# Mutating a minibinder against an Aquabacterium DUF3297 protein

The target is a DUF3297 domain-containing protein from Aquabacterium, or possibly one domain of it.

Target sequence: MSDNHAERPALPDHLAVDPRSPHHDRTVLAHDIGIRFNDKERHDVEEYCISEGWVKVAAGKTVDRKGRPLLIKLKGKVEVFYR

Starting 70-residue minibinder: SISHRRIDRIFRDLRRKYPKVSSMLVDFIEMLAYEAKSKREILRILNEILGLKRNPSVIAFLKDLISRVQ

A model of the two together, with the target as the first chain:
């Protein structure tokens, strides 16, 4: 599989890492996605929605260790890009 | 086969070491590691993904992950 002209799907409006989410998309998640929130890049984003203007980030105090951290929603401007 | 406890430890340490690698990518790769049926399958998947990446931080993360799985 050649990467000289790597095909990158259009970045969706809404994307989630949680495989139970209807917005989970493995073809997009396999890429290196950059996310800016309020004009500053964040590296802790687990879900975003551009049109609704929010990101979800890990709360830091994860009680569910099934690989499901508690998430908090932060409202603001969301920009996404491929690195 | 690699245990979930060992996967958890490896990824906890790597998140600390590579804070600029997006959680979205790291968590996706961890999920793939949990789904794999064997250590050989994990290594095959990781090498495939490594071959597709250009970002030096992501490459370093993947190489370190591969070495820890072996």
């Amino acid at each position: 599989m050649s990467d000289n002209h790597a095909e990158r799907p259009a970045l969706p409006d809404h994307l989630a890492v949680d495989p139970r989410s209807p917005h989970h998309d493995r073809t997009v998640l396999a890429h290196d996605i950059g996310i800016r929130f309020n004009d500053k890049e964040r590296h802790d984003v687990e879900e975003y929605c551009i049109s609704e203007g929010w990101v979800k980030v890990a709360a830091g105090k994860t009680v569910d260790r099934k690989g499901r951290p508690l998430l908090i929603k932060l409202k603001g401007k969301v920009e996404v890009f491929y690195r | 086969s690699i245990s979930h406890r060992r996967i958890d430890r490896i990824f906890r340490d790597l998140r600390r070491k590579y804070p600029k690698v997006s959680s979205m990518l790291v968590d996706f790769i961890e999920m793939l590691a949990y789904e794999a049926k064997s250590k050989r399958e994990i290594l095959r998947i990781l090498n495939e993904i490594l071959g597709l990446k250009r970002n030096p931080s992501v490459i370093a993360f993947l190489k370190d992950l591969i070495s820890r799985v072996q």

The target's site combines a short helix (R26, L29, A30), strands (including L15, I35, E46 and Y48) and loops (including V17, P19, D32 and H43). The binder faces it mainly with helix 2 and nearby loops. All structures and outcomes here are computed predictions about the interface, not measurements. Each candidate is made from the best design so far and compared with it.

## F28Y

Problem: F28, in binder helix 2, rests against target R26, L29 and A30. Evaluate F28Y: is it predicted to be a better binder, a worse binder, or equivalent?

Solution: Equivalent, so the starting design stays. Tyrosine meets the same three residues, and binder M24 adds contact with target E47. The shared aromatic ring probably does the work, with little help from the hydroxyl.

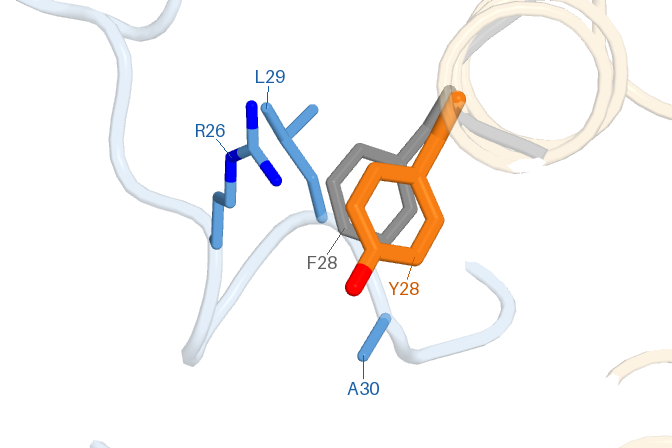
F28Y is shown with the old side chain in gray, the new one in orange, and target R26, L29 and A30 in blue. Throughout, dashed lines are the polar contacts of just the one model drawn; the text follows the consensus of the predictions, so the two can differ.

## L25S

Problem: L25, in binder helix 2, grazes target L29, A30, H31 and D32. True or false: L25S would cost the binder some predicted binding.

Solution: True, and leucine stays. Serine keeps only faint contact with target H31 and D32. The small polar side chain likely leaves uncovered a nonpolar edge that leucine helps shield.

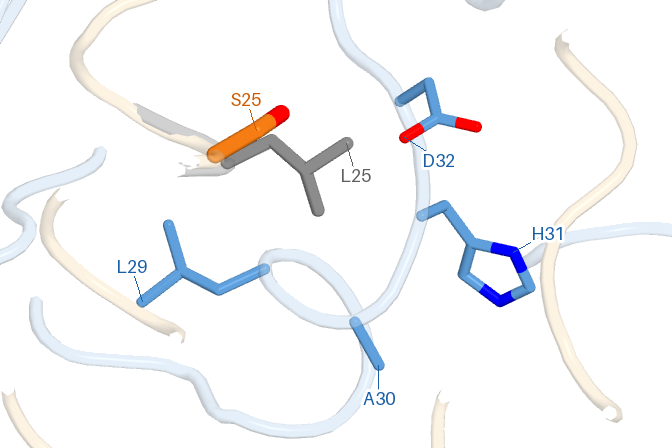
L25S is shown beside target L29, A30, H31 and D32.

## M24F

Problem: M24, in binder helix 2, nestles among target L15, V17, L29, I35, E46 and Y48. Is the M24F variant expected to bind worse?

Solution: Yes, far worse, so methionine stays. Phenylalanine keeps those neighbors and adds target I33 and V45, while binder K53 gains a hydrogen bond to the backbone of target H31. The added contacts do not explain the loss. Plausibly, this largely hydrophobic pocket fits flexible methionine better than a broad, rigid ring.

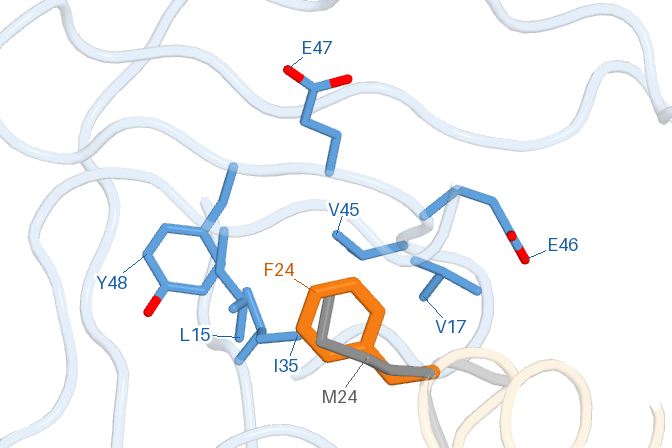
M24F is shown among target L15, V17, I35, V45, E46, E47 and Y48.

## E35F

Problem: E35, in binder helix 2, forms a salt bridge with target R26. Describe the change in predicted affinity resulting from E35F.

Solution: Predicted affinity falls sharply, and glutamate stays. Phenylalanine finds no lasting partner. Binder S23 gains hydrogen bonds to target E46 and the V45 backbone, and binder V58 meets target D32, but these apparently cannot replace the lost charge pair.

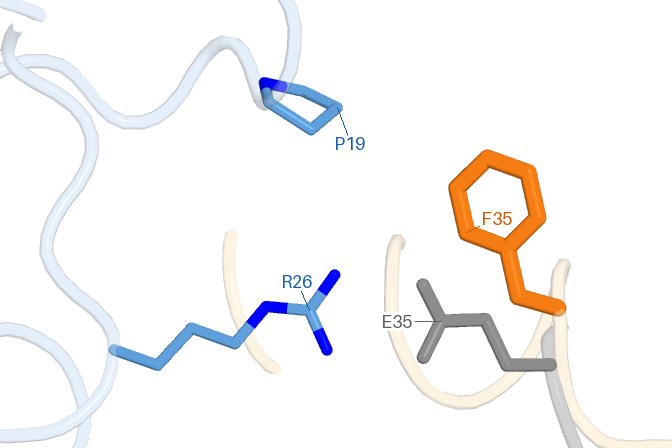
E35F is shown with target P19 and R26.

## S23R

Problem: S23, in binder helix 2, touches target D44 and hydrogen-bonds to the target H43 backbone through both its backbone and its side chain. Is S23R predicted to be deleterious to binding?

Solution: No, it is neutral, and serine stays. Arginine keeps the backbone bond and D44 contact, trading the hydroxyl's bond for a salt bridge with target E46. Binder R16 also comes near the like-charged target K61. Gains and costs may cancel.

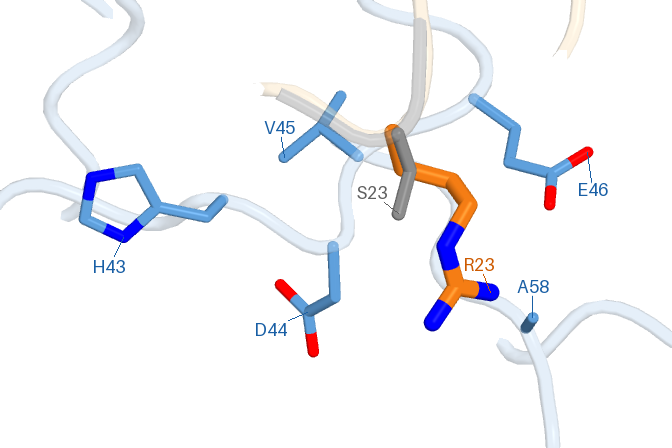
S23R is shown with target H43, D44, V45, E46 and A58.

## Y34K

Problem: Y34, in binder helix 2, has no persistent contact with the target. Is predicted binding worse or better with Y34K?

Solution: Better, and Y34K is carried forward. Lysine has no persistent partner either, so contacts do not explain the gain. Longer-range electrostatics or an effect on the binder's own helix might contribute.

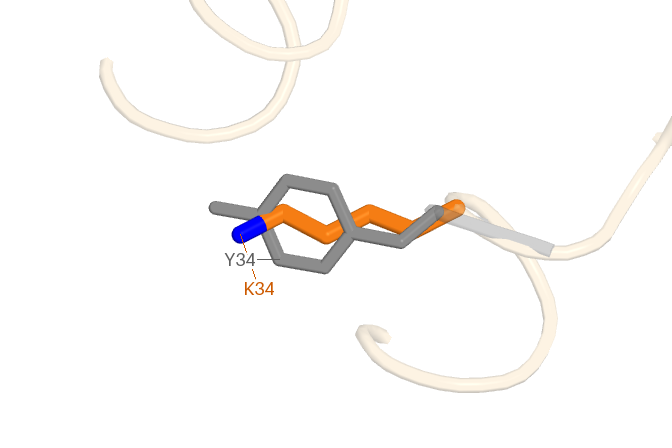
Y34K is shown with no target residue close enough to draw.

## V21S

Problem: V21, in the binder loop before helix 2, brushes target H43. Evaluate V21S: is the predicted binding better, worse, or equivalent?

Solution: Worse, so valine stays. Serine still brushes H43, and binder M24 gains contact with target Y48, leaving no obvious interface loss. Valine's branched, nonpolar side chain may help hold the loop in shape.

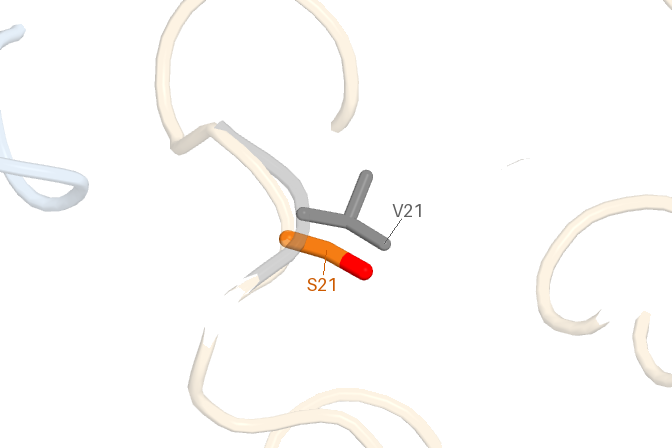
V21S is shown without target residues, as none lies close enough.

## M31L

Problem: In the best design so far, M31 of binder helix 2 lies against target P19 and H24. True or false: M31L would cost some predicted binding.

Solution: False; it gains predicted binding, and M31L joins Y34K. Leucine contacts only target P19, so the gain does not come from reaching more residues. A less flexible, helix-favoring side chain may sit more neatly against the proline ring.

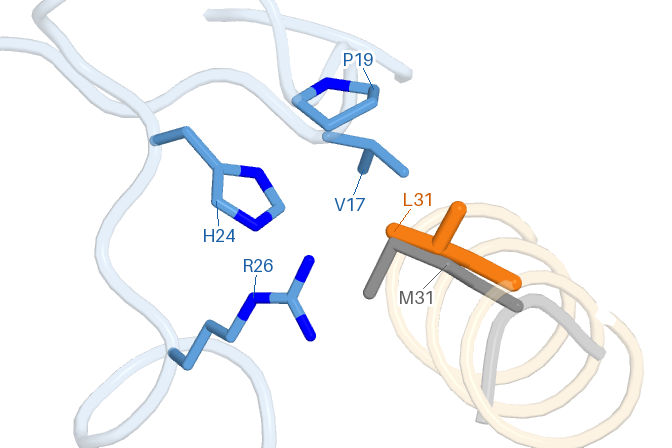
M31L is shown with target V17, P19, H24 and R26.

## V58F

Problem: V58, in binder helix 4, makes marginal contact with target D32. Is the V58F variant expected to bind worse?

Solution: Yes, worse, and valine stays. Phenylalanine's contact remains marginal. Binder L25 gains contact with D32, and binder S23 hydrogen-bonds to target E46 and the V45 backbone, none of which explains the decline. A bulky ring may be poorly suited to the space beside a charged aspartate.

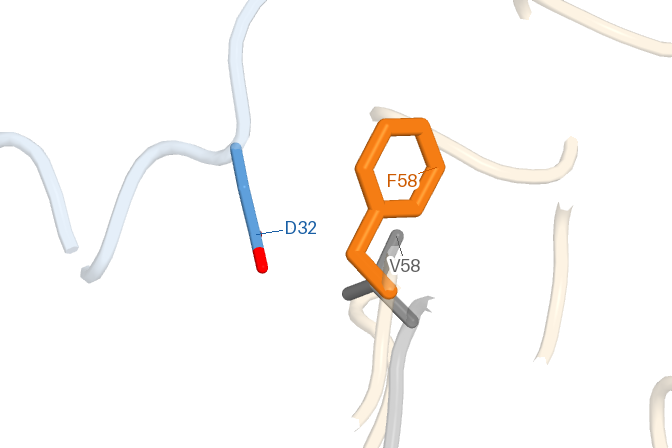
V58F is shown beside target D32.

## G51N

Problem: G51, in binder helix 3, only skims target N4. Describe the change in predicted affinity resulting from G51N.

Solution: Predicted affinity holds steady, and glycine stays. Asparagine makes no stable target contact, suggesting that the faint touch on N4 matters little.

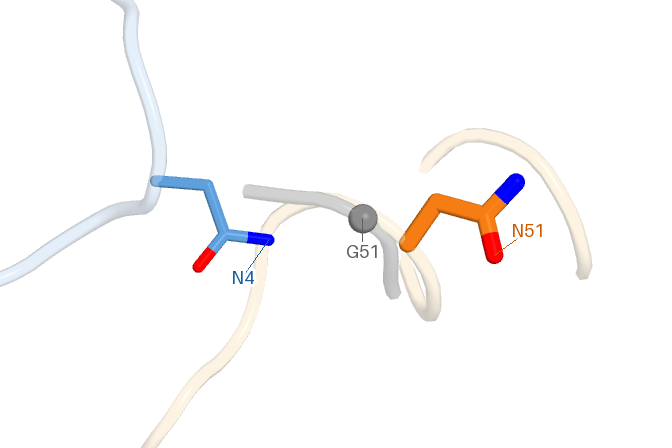
G51N is shown near target N4.

## K53Q

Problem: K53, in the binder loop after helix 3, hydrogen-bonds to the backbone of target A30. Is K53Q predicted to be deleterious to binding?

Solution: No; it is advantageous, and is carried forward with Y34K and M31L. Glutamine preserves the bond. Binder L25 and L52 now settle against target A30, and binder S22 hydrogen-bonds to target R83. A neutral amide may serve this backbone site at a lower desolvation cost than lysine, letting its neighbors sit closer.

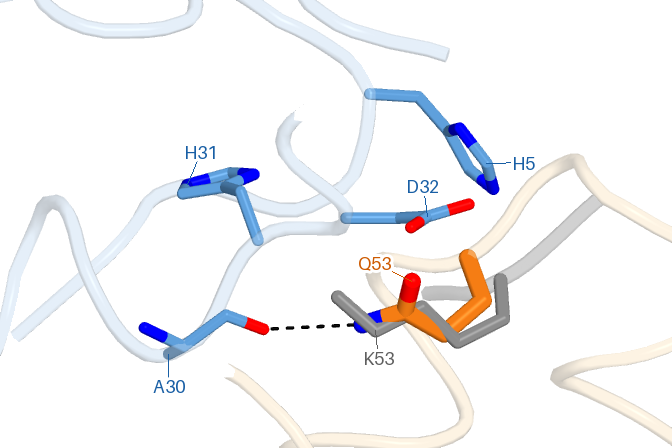
K53Q is shown with target H5, A30, H31 and D32.

## G51S

Problem: In the best design so far, G51 of binder helix 3 has no lasting target contact. Is predicted binding worse or better with G51S?

Solution: Neither; it is about unchanged, and glycine stays. Like asparagine, serine finds no partner, so a polar group here seems to offer the target nothing.

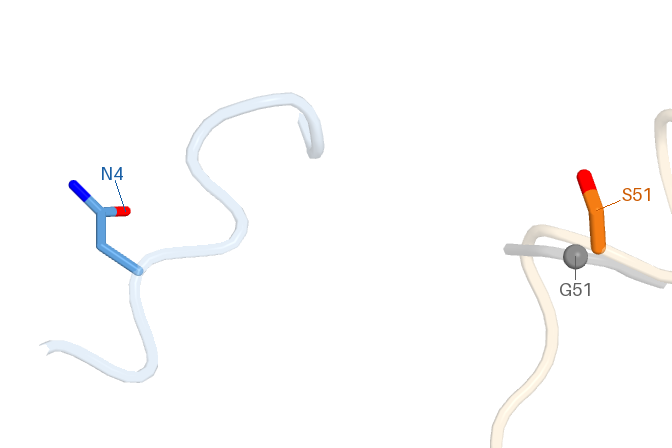
G51S is shown near target N4.

## K20Y

Problem: Binder loop residue K20 hydrogen-bonds through its backbone to target H43. Evaluate K20Y: is it predicted to be a better binder, a worse binder, or equivalent?

Solution: Equivalent, so lysine stays. Tyrosine keeps the backbone bond and also leans against H43, but that extra contact appears to be worth little.

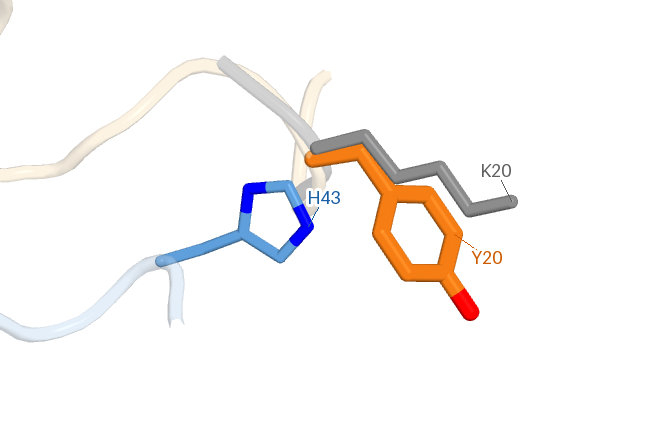
K20Y is shown beside target H43.

## N55T

Problem: N55, in the binder loop before helix 4, hydrogen-bonds to target D32. True or false: N55T would cost some predicted binding.

Solution: False; predicted binding is retained, though with no gain asparagine stays. Threonine also bonds to D32, its hydroxyl likely replacing the amide as a donor to the carboxylate.

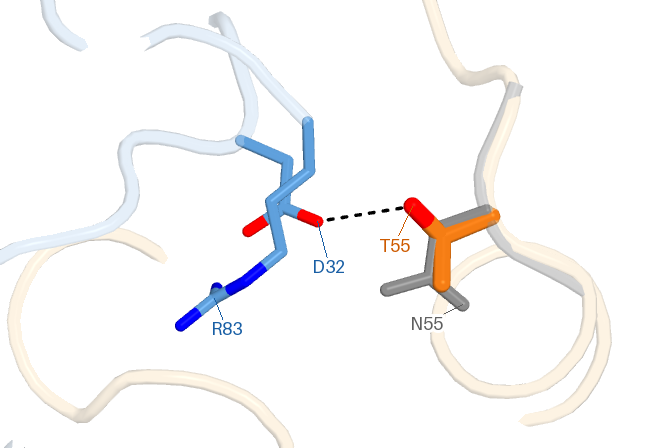
N55T is shown with target D32 and R83.

## P19S

Problem: The binder's own P19, in the loop before helix 2, lightly touches target H43. Is the P19S variant expected to bind worse?

Solution: No, about equally, and proline stays. Serine keeps the light touch, while binder S23 adds hydrogen bonds to target E46 and the V45 backbone. Proline's rigidity seems dispensable here.

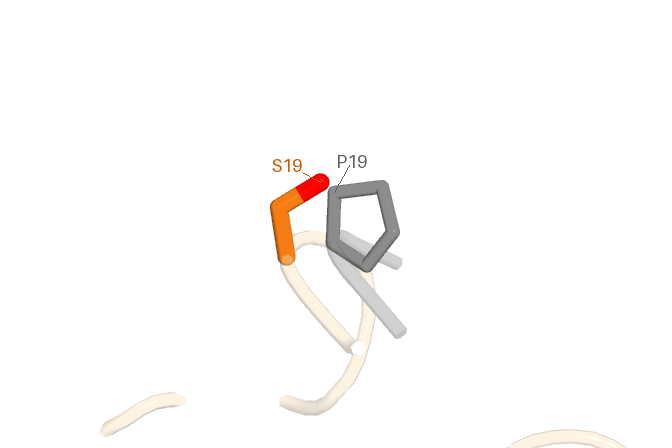
Binder P19S is shown with no target residue near enough to draw.

## K20Q

Problem: Binder loop residue K20 still offers its backbone to a hydrogen bond with target H43. Describe the change in predicted affinity resulting from K20Q.

Solution: Predicted affinity holds steady, and lysine stays. Glutamine only grazes H43, while binder S23 gains hydrogen bonds to target E46 and the V45 backbone. Either the lost bond is minor or the new ones may offset it.

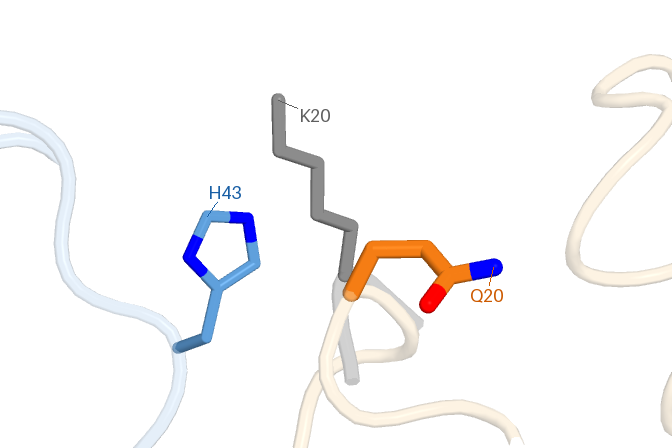
K20Q is shown beside target H43.

## E48V

Problem: E48, in binder helix 3, has no consistent target contact. Is E48V predicted to be deleterious to binding?

Solution: No, it is neutral, and glutamate stays. Valine does not engage the target either, which probably explains why losing the charge matters so little.

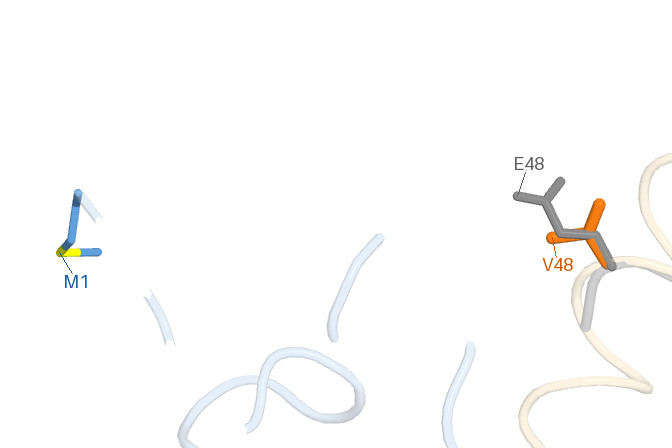
E48V is shown with target M1.

## What the predictions favor

The best design overall carries M31L+Y34K+K53Q. It is predicted to bind far better than the starting design, and its interface is modelled with confidence.

Final sequence: SISHRRIDRIFRDLRRKYPKVSSMLVDFIELLAKEAKSKREILRILNEILGLQRNPSVIAFLKDLISRVQ

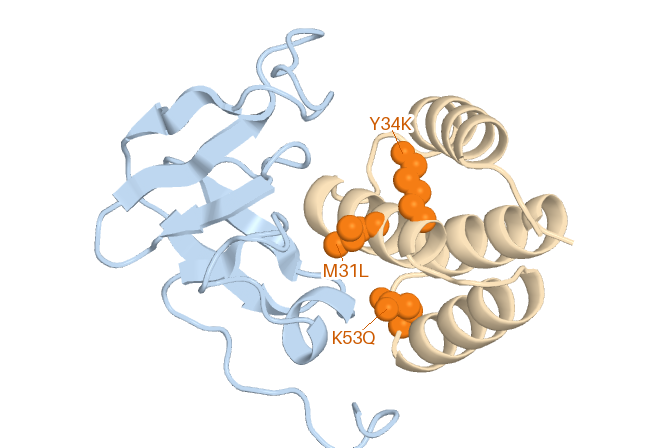
The final complex shows the target in pale blue, the binder in pale orange, and the side chains of M31L+Y34K+K53Q as orange spheres.

The predictions favor a close-fitting nonpolar face on binder helix 2. Flexible methionine at 24 fills the pocket around target L15, V17, L29, I35 and Y48. Leucine at 25 and an aromatic ring at 28 cover the target's helix, and leucine at 31 meets target P19. Beside this face, glutamate at 35 pairs with target R26.

Around that core, the models favor hydrogen bonds: the binder backbone at 23 with target H43, neutral glutamine at 53 with the target A30 backbone, and asparagine or threonine at 55 with target D32. Lysine at binder position 34 and valine at 21 are preferred for reasons the contacts leave open. Binder positions 19, 20, 48 and 51 tolerate the mutations tried without benefit.

The changes to avoid most are phenylalanine at binder position 24 or 35, followed by serine at 21 or 25 and phenylalanine at 58. On this target, predicted binding seems to depend more on fit and charge pairing than on touching more residues.